Q: Which surface of the target does this binder cover? The target is the methylated-DNA--protein-cysteine methyltransferase from Bacillaceae, a DNA repair enzyme, and the binder is a 74-residue minibinder.
Target sequence: MRNTENVYWGSLNHQGWLLYAAATAKGLCCITLPNESFERLAEFVERHFPNANLEPNQAVLEPYLTELKEYLEGKRQKFTVPLDLRGTPFQMSVWKSLLQISYGQWATYSDIAASIGRPSAVRAVGAAIGANPVPFVVPCHRVIGKGGKLTGYRGGLDVKSALLKLENVRIPPSP
Starting binder sequence: DEEEELEERLLGVIEDFEKQVEKGTADKKEFIKALEKVIKEYPDVDASIFLEGLDDIEDFAEIFRKAKKKKKKQ

Predicted starting complex, target first:
Amino acid sequence: MRNTENVYWGSLNHQGWLLYAAATAKGLCCITLPNESFERLAEFVERHFPNANLEPNQAVLEPYLTELKEYLEGKRQKFTVPLDLRGTPFQMSVWKSLLQISYGQWATYSDIAASIGRPSAVRAVGAAIGANPVPFVVPCHRVIGKGGKLTGYRGGLDVKSALLKLENVRIPPSP
Amino acid sequence: DEEEELEERLLGVIEDFEKQVEKGTADKKEFIKALEKVIKEYPDVDASIFLEGLDDIEDFAEIFRKAKKKKKKQ
Repeated sequence: MRNTENVYWGSLNHQGWLLYAAATAKGLCCITLPNESFERLAEFVERHFPNANLEPNQAVLEPYLTELKEYLEGKRQKFTVPLDLRGTPFQMSVWKSLLQISYGQWATYSDIAASIGRPSAVRAVGAAIGANPVPFVVPCHRVIGKGGKLTGYRGGLDVKSALLKLENVRIPPSP
Repeated sequence: DEEEELEERLLGVIEDFEKQVEKGTADKKEFIKALEKVIKEYPDVDASIFLEGLDDIEDFAEIFRKAKKKKKKQ
């Protein structure tokens, strides 16, 4: 039985993107996208860590935010920080599949659905991708729609396009 | 336990809808109705965790907008 759990949060401002991040003793558990407020992070923690104390602590977040900053600057292609992902069994299977998409590469929603053994669940896969608690590190932006379309992204298509451009992702033209 | 059960039930509804879309027999009203029916069977479970990402998918956005409006009226 757990009594309480500490969740610490910090922030990073990178070229006008104000990002909030949260971590437990086990690792990084949430990053907001540029269009999301601190309230989004607080709601996530309340829902997924219901007995947690949510406290500001920039020093605790510094290792995670340093890697995030390096990635956004184009100086880091691989994250080494530990993750504490919490979701439903289906969500977890989707997010683990996302982690297999290398920097600069992409997959389709159908590719992810097939990889987790549920090829008929493409839209549910999209929902789980949208529910990704740790964007950037768990690379939801690397999943592309049919025909190379940038369909749906919780952070908006501008953010998705920026991340794909940062990674020099090349999407073949439609057949 | 109830969260896992709810998720599996909702996945089933979504998978059936996706097959109906492929066959050209999909009915958006029946899909929303089926989702709502399953959610009502688990009143103590916060279904928003599972549904959180569906609003962001263009194919589903209108469906969830209508479902959210109907839920507000209740």

A: It covers a patch built from several short stretches of the target: Arg47 and His48, then Thr88 to Gln91, then Arg118 through Ala131, with Gly152 and Arg154 at one edge. The patch mixes small residues (Ala121, Ala124, Gly126, Ala127) with an exposed aromatic, Phe90, and positive charges, notably Arg118 and Arg123. The binder's first helix lies along much of it, and its acids face those arginines. Everything here about structure and binding is inferred by computation; none of it has been observed in an experiment.

Q: The starting design is the first reference. How would you describe the impact of Leu11Ser/Glu18Pro, both in helix 1, on binding?

A: Negative, most likely. In the reference, Leu11 packs against the target's Phe90 and Arg118, while Glu18 lies against Ala121, Val122 and Arg123 and its side chain hydrogen-bonds to the backbone of the last two. The variant gets no reliable modelled pose, so its new contacts are unknown. A likely reason is that proline disrupts helices, though the two swaps aren't separated. The reference stays.

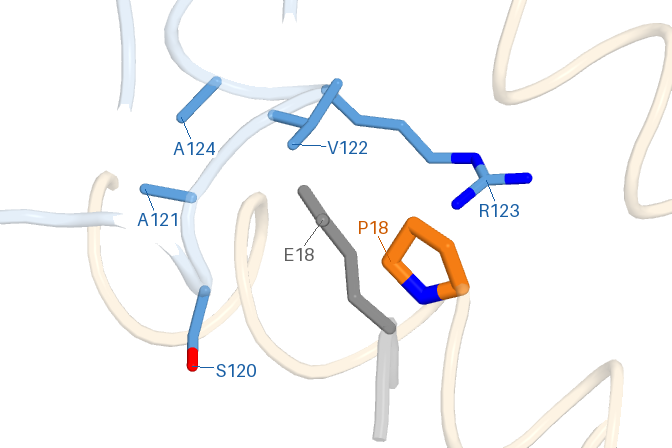
Glu18Pro on the binder, with the old side chain gray, the new one orange and the target's Ser120, Ala121, Val122, Arg123 and Ala124 blue; the variant is laid onto the earlier design's pose. Throughout, dashed lines are the polar contacts of just the one model drawn; the text follows the consensus of the predictions, so the two can differ.

Q: Should I prioritize Glu4Leu/Ile49Trp/Asp56His when choosing which binders to make?

A: No, deprioritize it; predicted binding falls. Glu4, in helix 1, packs on the target's Pro89. Ile49, in helix 3, rests on Arg47 and His48, and its backbone hydrogen-bonds to Gln91. Asp56, in a loop, only grazes the area around Arg154. The variant's pose can't be trusted, so there are no new contacts to read. Tryptophan is far bulkier than isoleucine and may not fit at 49, but any of the three could be responsible. The reference is unchanged.

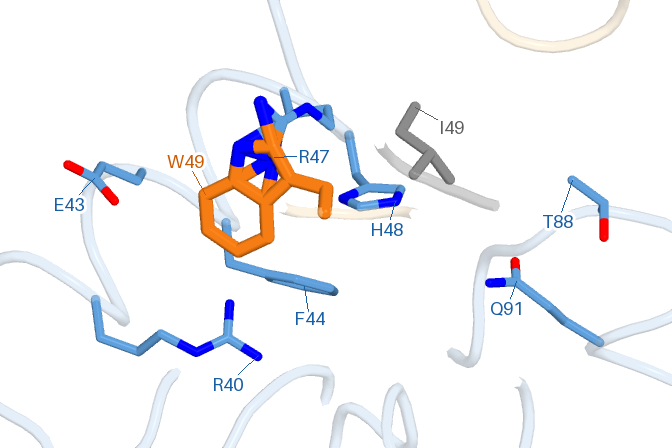
Ile49Trp on the binder, near the target's Arg47, His48, Thr88 and Gln91, with Arg40, Glu43 and Phe44 also drawn.

Q: Does Leu11Tyr/Glu18Tyr/Lys19Asn strengthen how the binder holds onto the target?

A: No, binding is predicted to get weaker. Leu11 and Glu18 have the same roles as before, against Phe90 and Arg118 and against Ala121 to Arg123; Lys19 has only a marginal brush with Ser120. Again the model settles on no dependable pose. Tyrosine at 18 removes a negative charge beside Arg123, which may hurt, but the combination hides each swap's share. The reference stays.

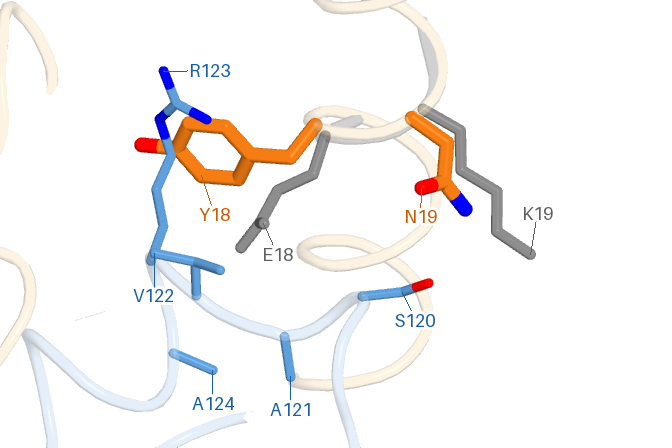
Glu18Tyr and Lys19Asn on the binder, with the target's Ser120, Ala121, Val122, Arg123 and Ala124; the variant is laid onto the earlier design's pose.

Q: Would Asp59Glu, a single swap in helix 4, disrupt binding to the target?

A: No, binding looks undisturbed in the prediction. Asp59 forms a salt bridge with the target's Arg123, and Glu59 forms it too. Ile57 also picks up packing on Ala127. Both side chains carry the same negative charge, which probably explains the near tie. With nothing gained overall, the reference keeps Asp59.

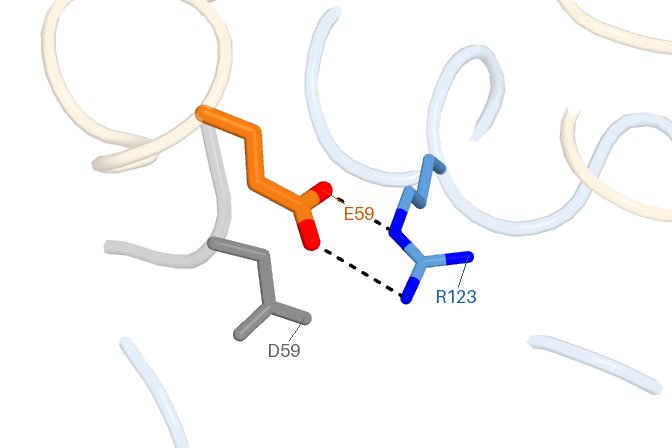
Asp59Glu on the binder, beside the target's Arg123; the old binder is laid onto the new pose.

Q: Which better describes the Glu3Leu/Ile57Val variant: a stronger binder than the reference, or a weaker one?

A: A stronger binder, by prediction. Glu3, in helix 1, has no steady contact with the target, whereas Leu3 packs on Thr88. At the loop position 57, isoleucine packs on Gly126 and the smaller valine loses that contact. The new hydrophobic contact at 3 may outweigh the loss at 57, though the pair is not tested separately. Both swaps carry forward into the reference.

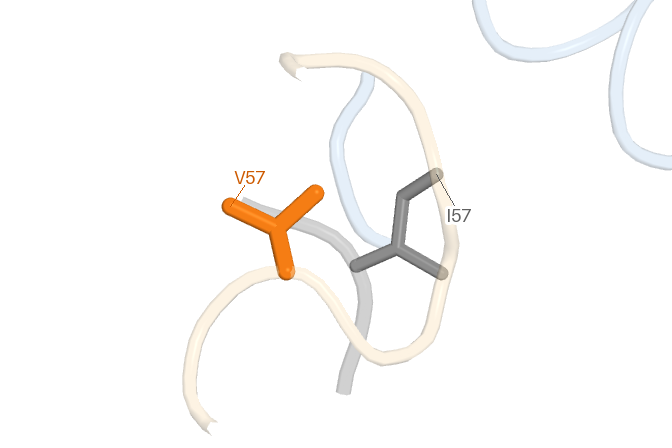
Ile57Val on the binder, with no target residue close enough to be drawn; the old binder is laid onto the new pose.

Q: Characterise the effect of Phe17Tyr/Asp55Tyr on binding to the target.

A: Unfavourable: binding is expected to suffer. Phe17, in helix 1, packs on the target's Arg123, and Tyr17 does the same. Position 55, in a loop, has no steady contact with either residue. The listed contacts therefore don't explain the drop, and it can't be pinned on one swap. The reference stays as it was.

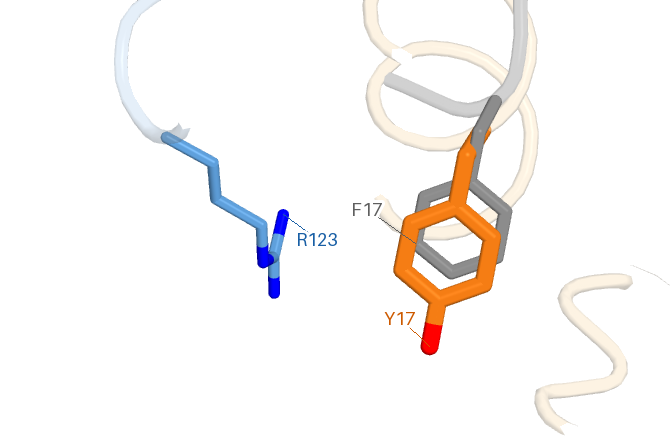
Phe17Tyr on the binder, beside the target's Arg123.

Q: How would you describe the impact of Glu15Asp/Leu54Thr on binding?

A: Negative, most likely. Glu15, in helix 1, makes a salt bridge with the target's Arg118 and packs on Ser120 and Ala121. Leu54, in a loop, packs on Arg123 and Ala127. No trustworthy pose emerges for the variant. Aspartate keeps the charge but is shorter, and threonine is smaller and more polar than leucine, so either contact could suffer. The reference is kept.

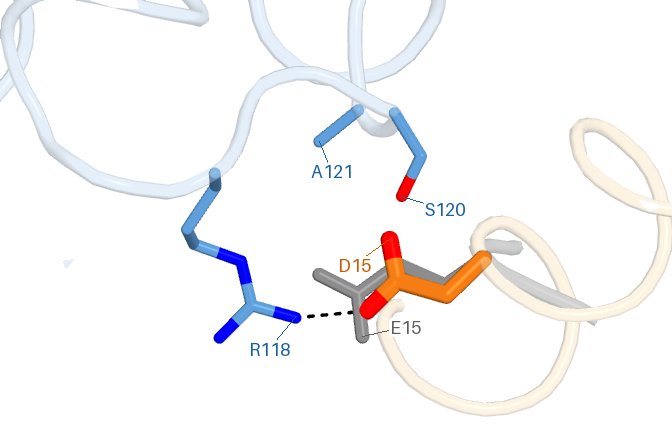
Glu15Asp on the binder, near the target's Arg118, Ser120 and Ala121.

Q: Should I prioritize Val21Leu/Leu54Tyr/Asp59Glu when choosing which binders to make?

A: Yes, prioritize it; predicted binding rises by a large margin. Val21, in helix 1, barely meets Arg123, while Leu21 packs on it. Tyr54 packs on Ala124 and Ala127, where Leu54 touched Arg123 and Ala127. Asp59 has no steady contact in this reference; Glu59 packs on Arg123 and forms a salt bridge with it. Glu18 and Glu22 also gain salt bridges with Arg123, and Glu18 gains a hydrogen bond to the backbone of Ala124. Packing by Leu3, Ile14 and Phe17 is lost. More negative charge around Arg123 probably helps, but no single swap earns the credit; Asp59Glu alone made little difference on the earlier reference. All three carry forward.

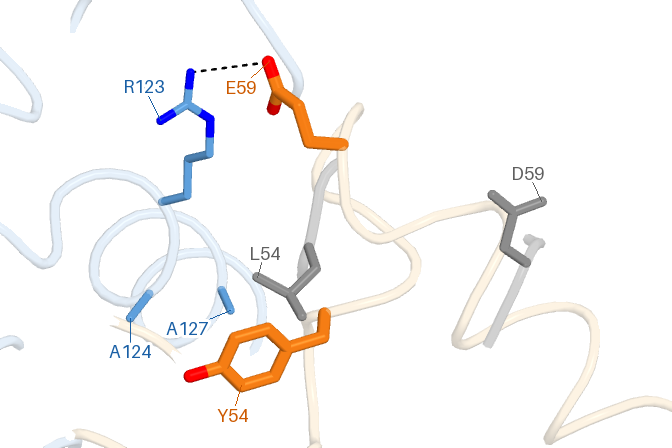
Leu54Tyr and Asp59Glu on the binder, with the target's Arg123, Ala124 and Ala127.

Q: Does Asp56Gln, alone in its loop, strengthen how the binder holds onto the target?

A: Yes, it is predicted to strengthen binding. Asp56 has no steady contact, while Gln56 packs on the target's Arg154. Val57 also regains packing on Gly126, though Glu4 loses its contact with Pro89. Glutamine's longer side chain probably helps it reach Arg154. As a single swap, this gain belongs to Asp56Gln, which joins the reference.

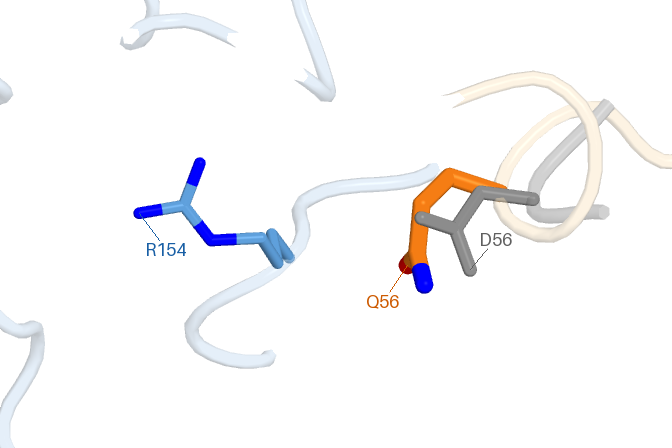
Asp56Gln on the binder, beside the target's Arg154.

Q: Would Leu11Tyr/Tyr54Phe disrupt binding to the target?

A: Yes, binding is predicted to be badly disrupted. Tyr11 still packs on Phe90 but loses Arg118. Phe54 keeps the packing on Ala124 and Ala127 that Tyr54 has. Elsewhere, Glu7 trades packing on Thr88 for Pro89, and Ile49 loses both its packing on Arg47 and its backbone hydrogen bond to Gln91. The bulkier residue at 11 may be what unsettles the interface, but Tyr54Phe is not cleared. Neither swap is kept.

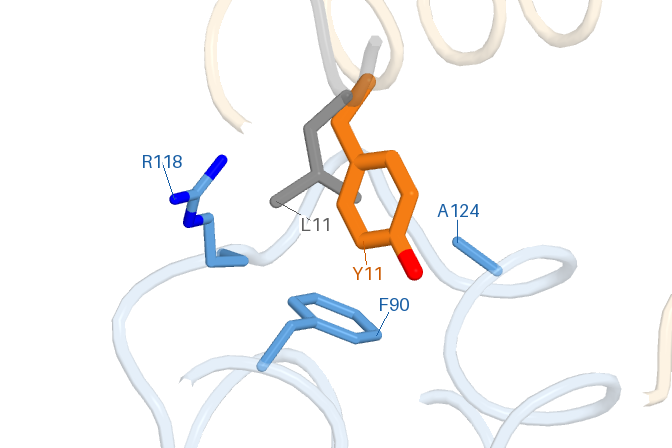
Leu11Tyr on the binder, near the target's Phe90, Arg118 and Ala124.

Q: Which better describes the Phe50Ser/Tyr54Trp variant: a stronger binder than the reference, or a weaker one?

A: A weaker one, by prediction. Phe50, in helix 3, packs on Thr88; the small, polar Ser50 hardly reaches it. Trp54 keeps Ala124 and Ala127 and adds Arg123. Glu4 and Gln56 gain packing on Pro89 and Gly130, but Leu11 loses Arg118, and Glu15 and Glu18 lose Ala121. Those losses along helix 1 may outweigh the gains, with neither swap singled out. The reference retains Phe50 and Tyr54.

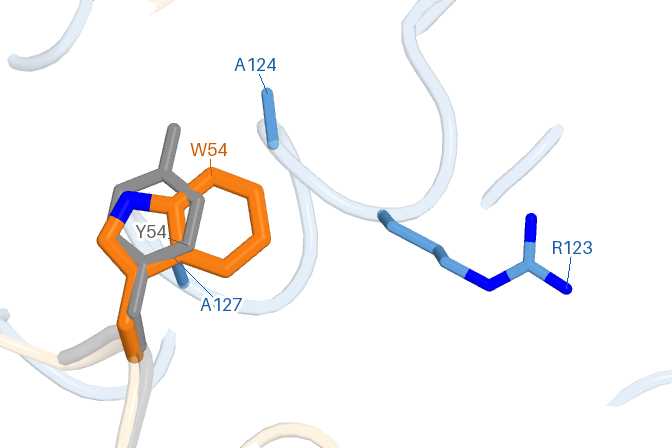
Tyr54Trp on the binder, with the target's Arg123, Ala124 and Ala127.

Q: Characterise the effect of Glu22Asp/Glu36Leu on binding to the target.

A: Favourable: binding is expected to improve. In the current reference Glu22, in helix 1, has no steady contact, whereas Asp22 forms a salt bridge with Arg123. Position 36, in helix 2, touches nothing on the target before or after. Ile49 loses its Arg47 packing and its backbone hydrogen bond to Gln91. The new charge pairing is a plausible source of the gain, though Glu36Leu could contribute indirectly. Both enter the reference.

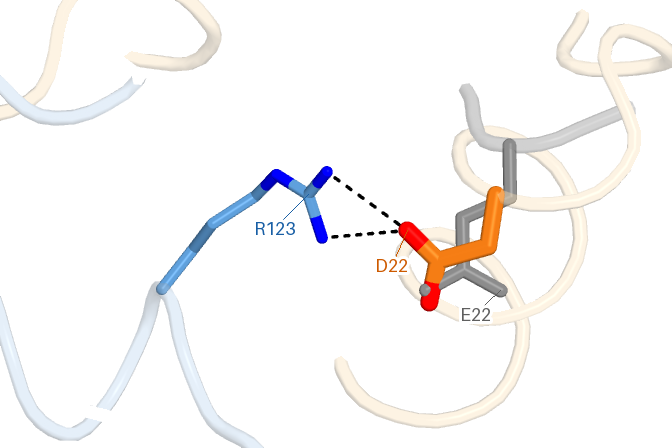
Glu22Asp on the binder, beside the target's Arg123.

Q: How would you describe the impact of Glu58Phe/Phe60Val, both in helix 4, on binding?

A: Strongly negative, most likely. Glu58 has no steady contact, and Phe58 packs on Arg123. Phe60 packs on Arg123 too, but Val60 does not. Glu59 loses its packing and its salt bridge with Arg123, and Gln56 lets go of Arg154. Losing that charge pairing probably costs more than the new aromatic contact returns, though the swaps aren't separated. The reference stands.

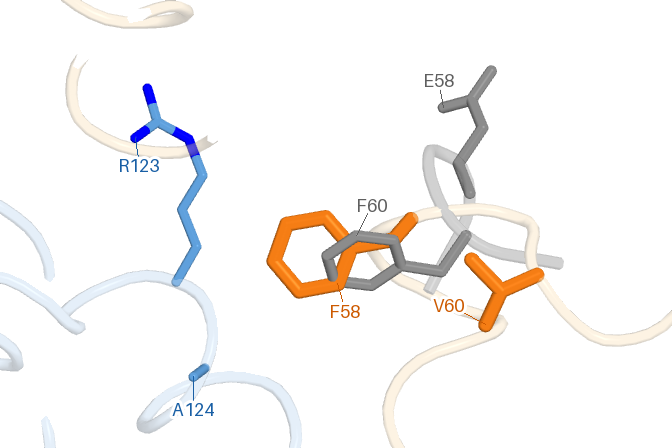
Glu58Phe and Phe60Val on the binder, with the target's Arg123 and Ala124; the old binder is laid onto the new pose.

Q: Should I prioritize Glu7Leu/Lys19Asn/Leu21Glu, all in helix 1, when choosing which binders to make?

A: No, deprioritize it; predicted binding falls steeply. Glu7 hydrogen-bonds to Thr88 and to the backbone of Phe90, and packs on both residues. Leu21 packs on Arg123, and Lys19 only skims Ser120. The variant has no pose worth reading. A leucine side chain can't hydrogen-bond, so the loss at 7 is a likely contributor, but three swaps arrive together. None is carried forward.

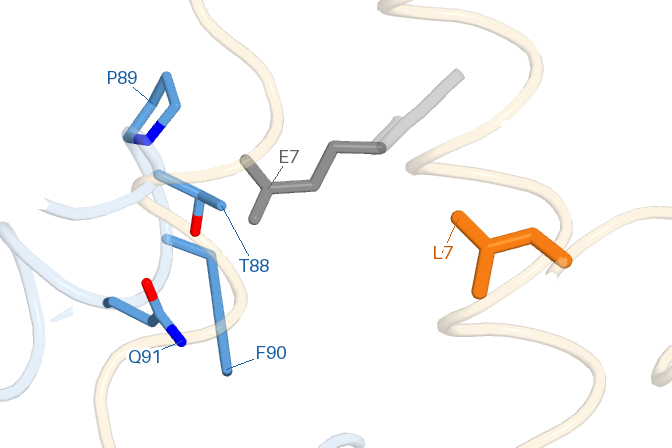
Glu7Leu on the binder, near the target's Thr88, Pro89, Phe90 and Gln91; the variant is laid onto the earlier design's pose.

Q: Does Asp1Ser/Phe50Ile strengthen how the binder holds onto the target?

A: Yes, it is predicted to strengthen binding. Position 1, at the start of the chain, has no steady contact either way. Phe50 packs on Thr88, while Ile50 makes only faint contact with Thr88 and Gln91. The gains lie nearby: Ile49 recovers its packing on Arg47 and its backbone hydrogen bond to Gln91, and Glu52 packs on Ala131. The smaller side chain at 50 may let its neighbours settle, but the pair is untested separately. Both swaps join the reference.

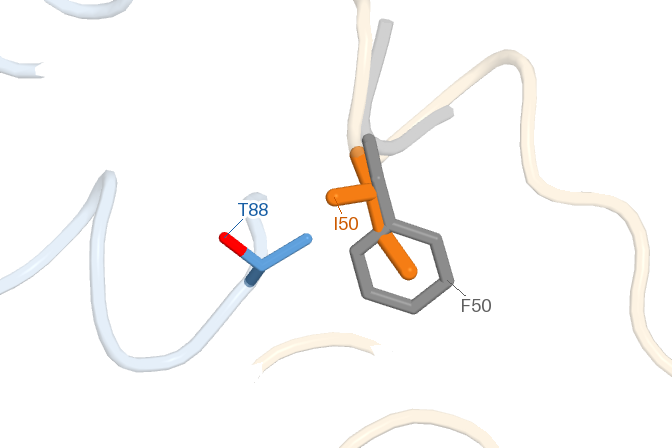
Phe50Ile on the binder, beside the target's Thr88.

Q: Would Glu4Arg/Glu7Tyr disrupt binding to the target?

A: Yes, the prediction is a severe disruption. Tyr7 packs on Thr88, Pro89 and Phe90 and keeps the hydrogen bond to the backbone of Phe90, but loses the one to Thr88. Arg4 has only a weak contact with Pro89, where Glu4 packs properly. Glu8 loses its salt bridge with Arg118, and Glu15 its packing on Ser120. Losing polar and charged contacts probably outweighs the extra packing; the pair leaves the blame shared. The reference stays.

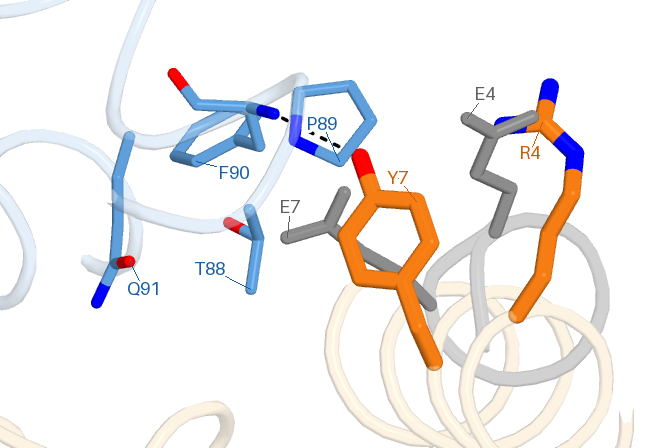
Glu7Tyr and Glu4Arg on the binder, with the target's Thr88, Pro89, Phe90 and Gln91.

Q: Which better describes the Glu4Ala/Lys72Arg variant: a stronger binder than the reference, or a weaker one?

A: Neither; it is predicted to bind equivalently. Ala4 still packs on Pro89, as Glu4 does, so the charge at 4 seems to matter little. Position 72, in helix 4, has no steady contact with either residue, and arginine keeps lysine's positive charge. The reference is left alone.

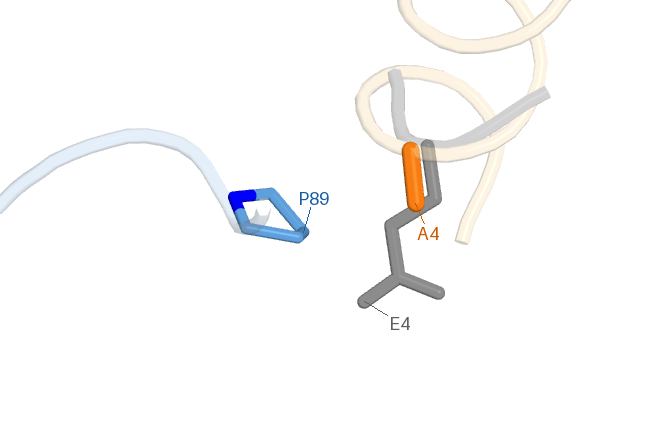
Glu4Ala on the binder, beside the target's Pro89.

Q: Characterise the effect of Glu8Tyr/Glu15Trp on binding to the target.

A: Very unfavourable: binding is expected to suffer heavily. Glu8 and Glu15 both form salt bridges with Arg118, and neither replacement can. Tyr8 packs on Phe90, Ala121 and Ala124, and Trp15 on Arg123 and Ala124, but the binder sits in a different pose. Removing two negative charges facing Arg118 is the likely cause, with the two swaps' shares unknown. The reference is not changed.

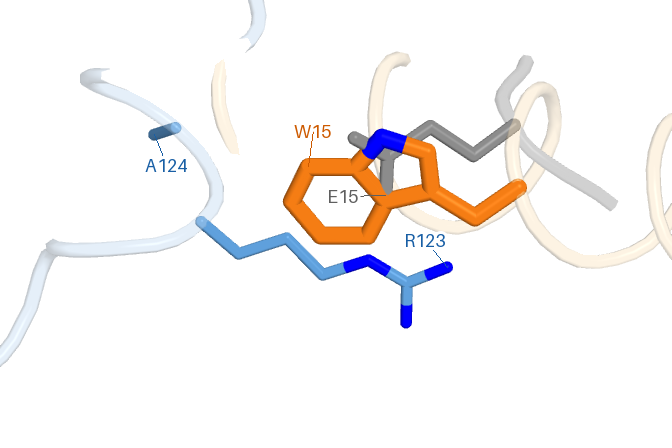
Glu15Trp on the binder, near the target's Arg123 and Ala124; the old binder is laid onto the new pose.

Q: So which design is the overall best?

A: The reference as it stands after Asp1Ser/Phe50Ile, predicted to be a far stronger binder than the starting design. It also carries Glu3Leu, Val21Leu, Glu22Asp, Glu36Leu, Leu54Tyr, Asp56Gln, Ile57Val and Asp59Glu.
Final binder sequence: SELEELEERLLGVIEDFEKQLDKGTADKKEFIKALLKVIKEYPDVDASIILEGYDQVEEFAEIFRKAKKKKKKQ

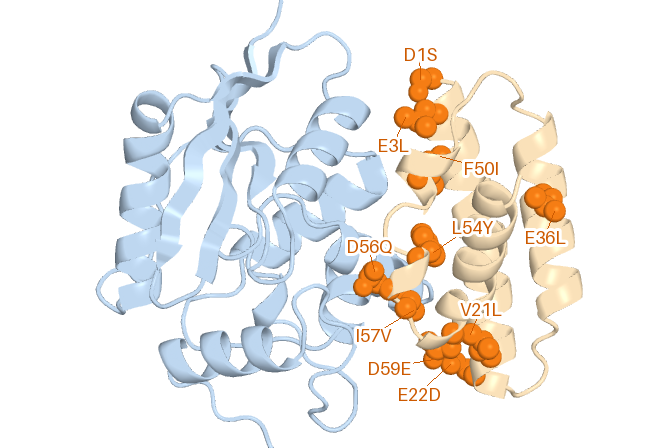
The whole final complex, with the target pale blue, the binder pale orange, and the side chains that differ from the start shown as orange spheres.

Q: What does this target want from a binder?

A: The predictions favor acids facing its two arginines. Glu8 and Glu15 pair with Arg118; Glu18, Asp22 and Glu59 pair with Arg123. Avoid trading them for aromatics, or shortening Glu15, though those losses all came in combinations. At 59, aspartate and glutamate scarcely differed when swapped alone.

Glu7 should stay a residue that can hydrogen-bond at Thr88 and Phe90; both replacements did badly, each in company. Leu11 should stay a mid-sized hydrophobic against Phe90 and Arg118, since serine and tyrosine appear only in weaker variants. Leu21 and Phe60 add packing on Arg123, and Ile49 anchors the Arg47 and Gln91 side.

Tyrosine looks best at 54, over the small alanines, although threonine, phenylalanine and tryptophan were each tried only alongside another swap. Glutamine at 56, reaching Arg154, has the clearest support because it was swapped alone. Position 4 tolerates alanine, so effort is better spent elsewhere. Above all, avoid buying extra aromatic packing at the price of a salt bridge: here the predictions repeatedly count that as a loss.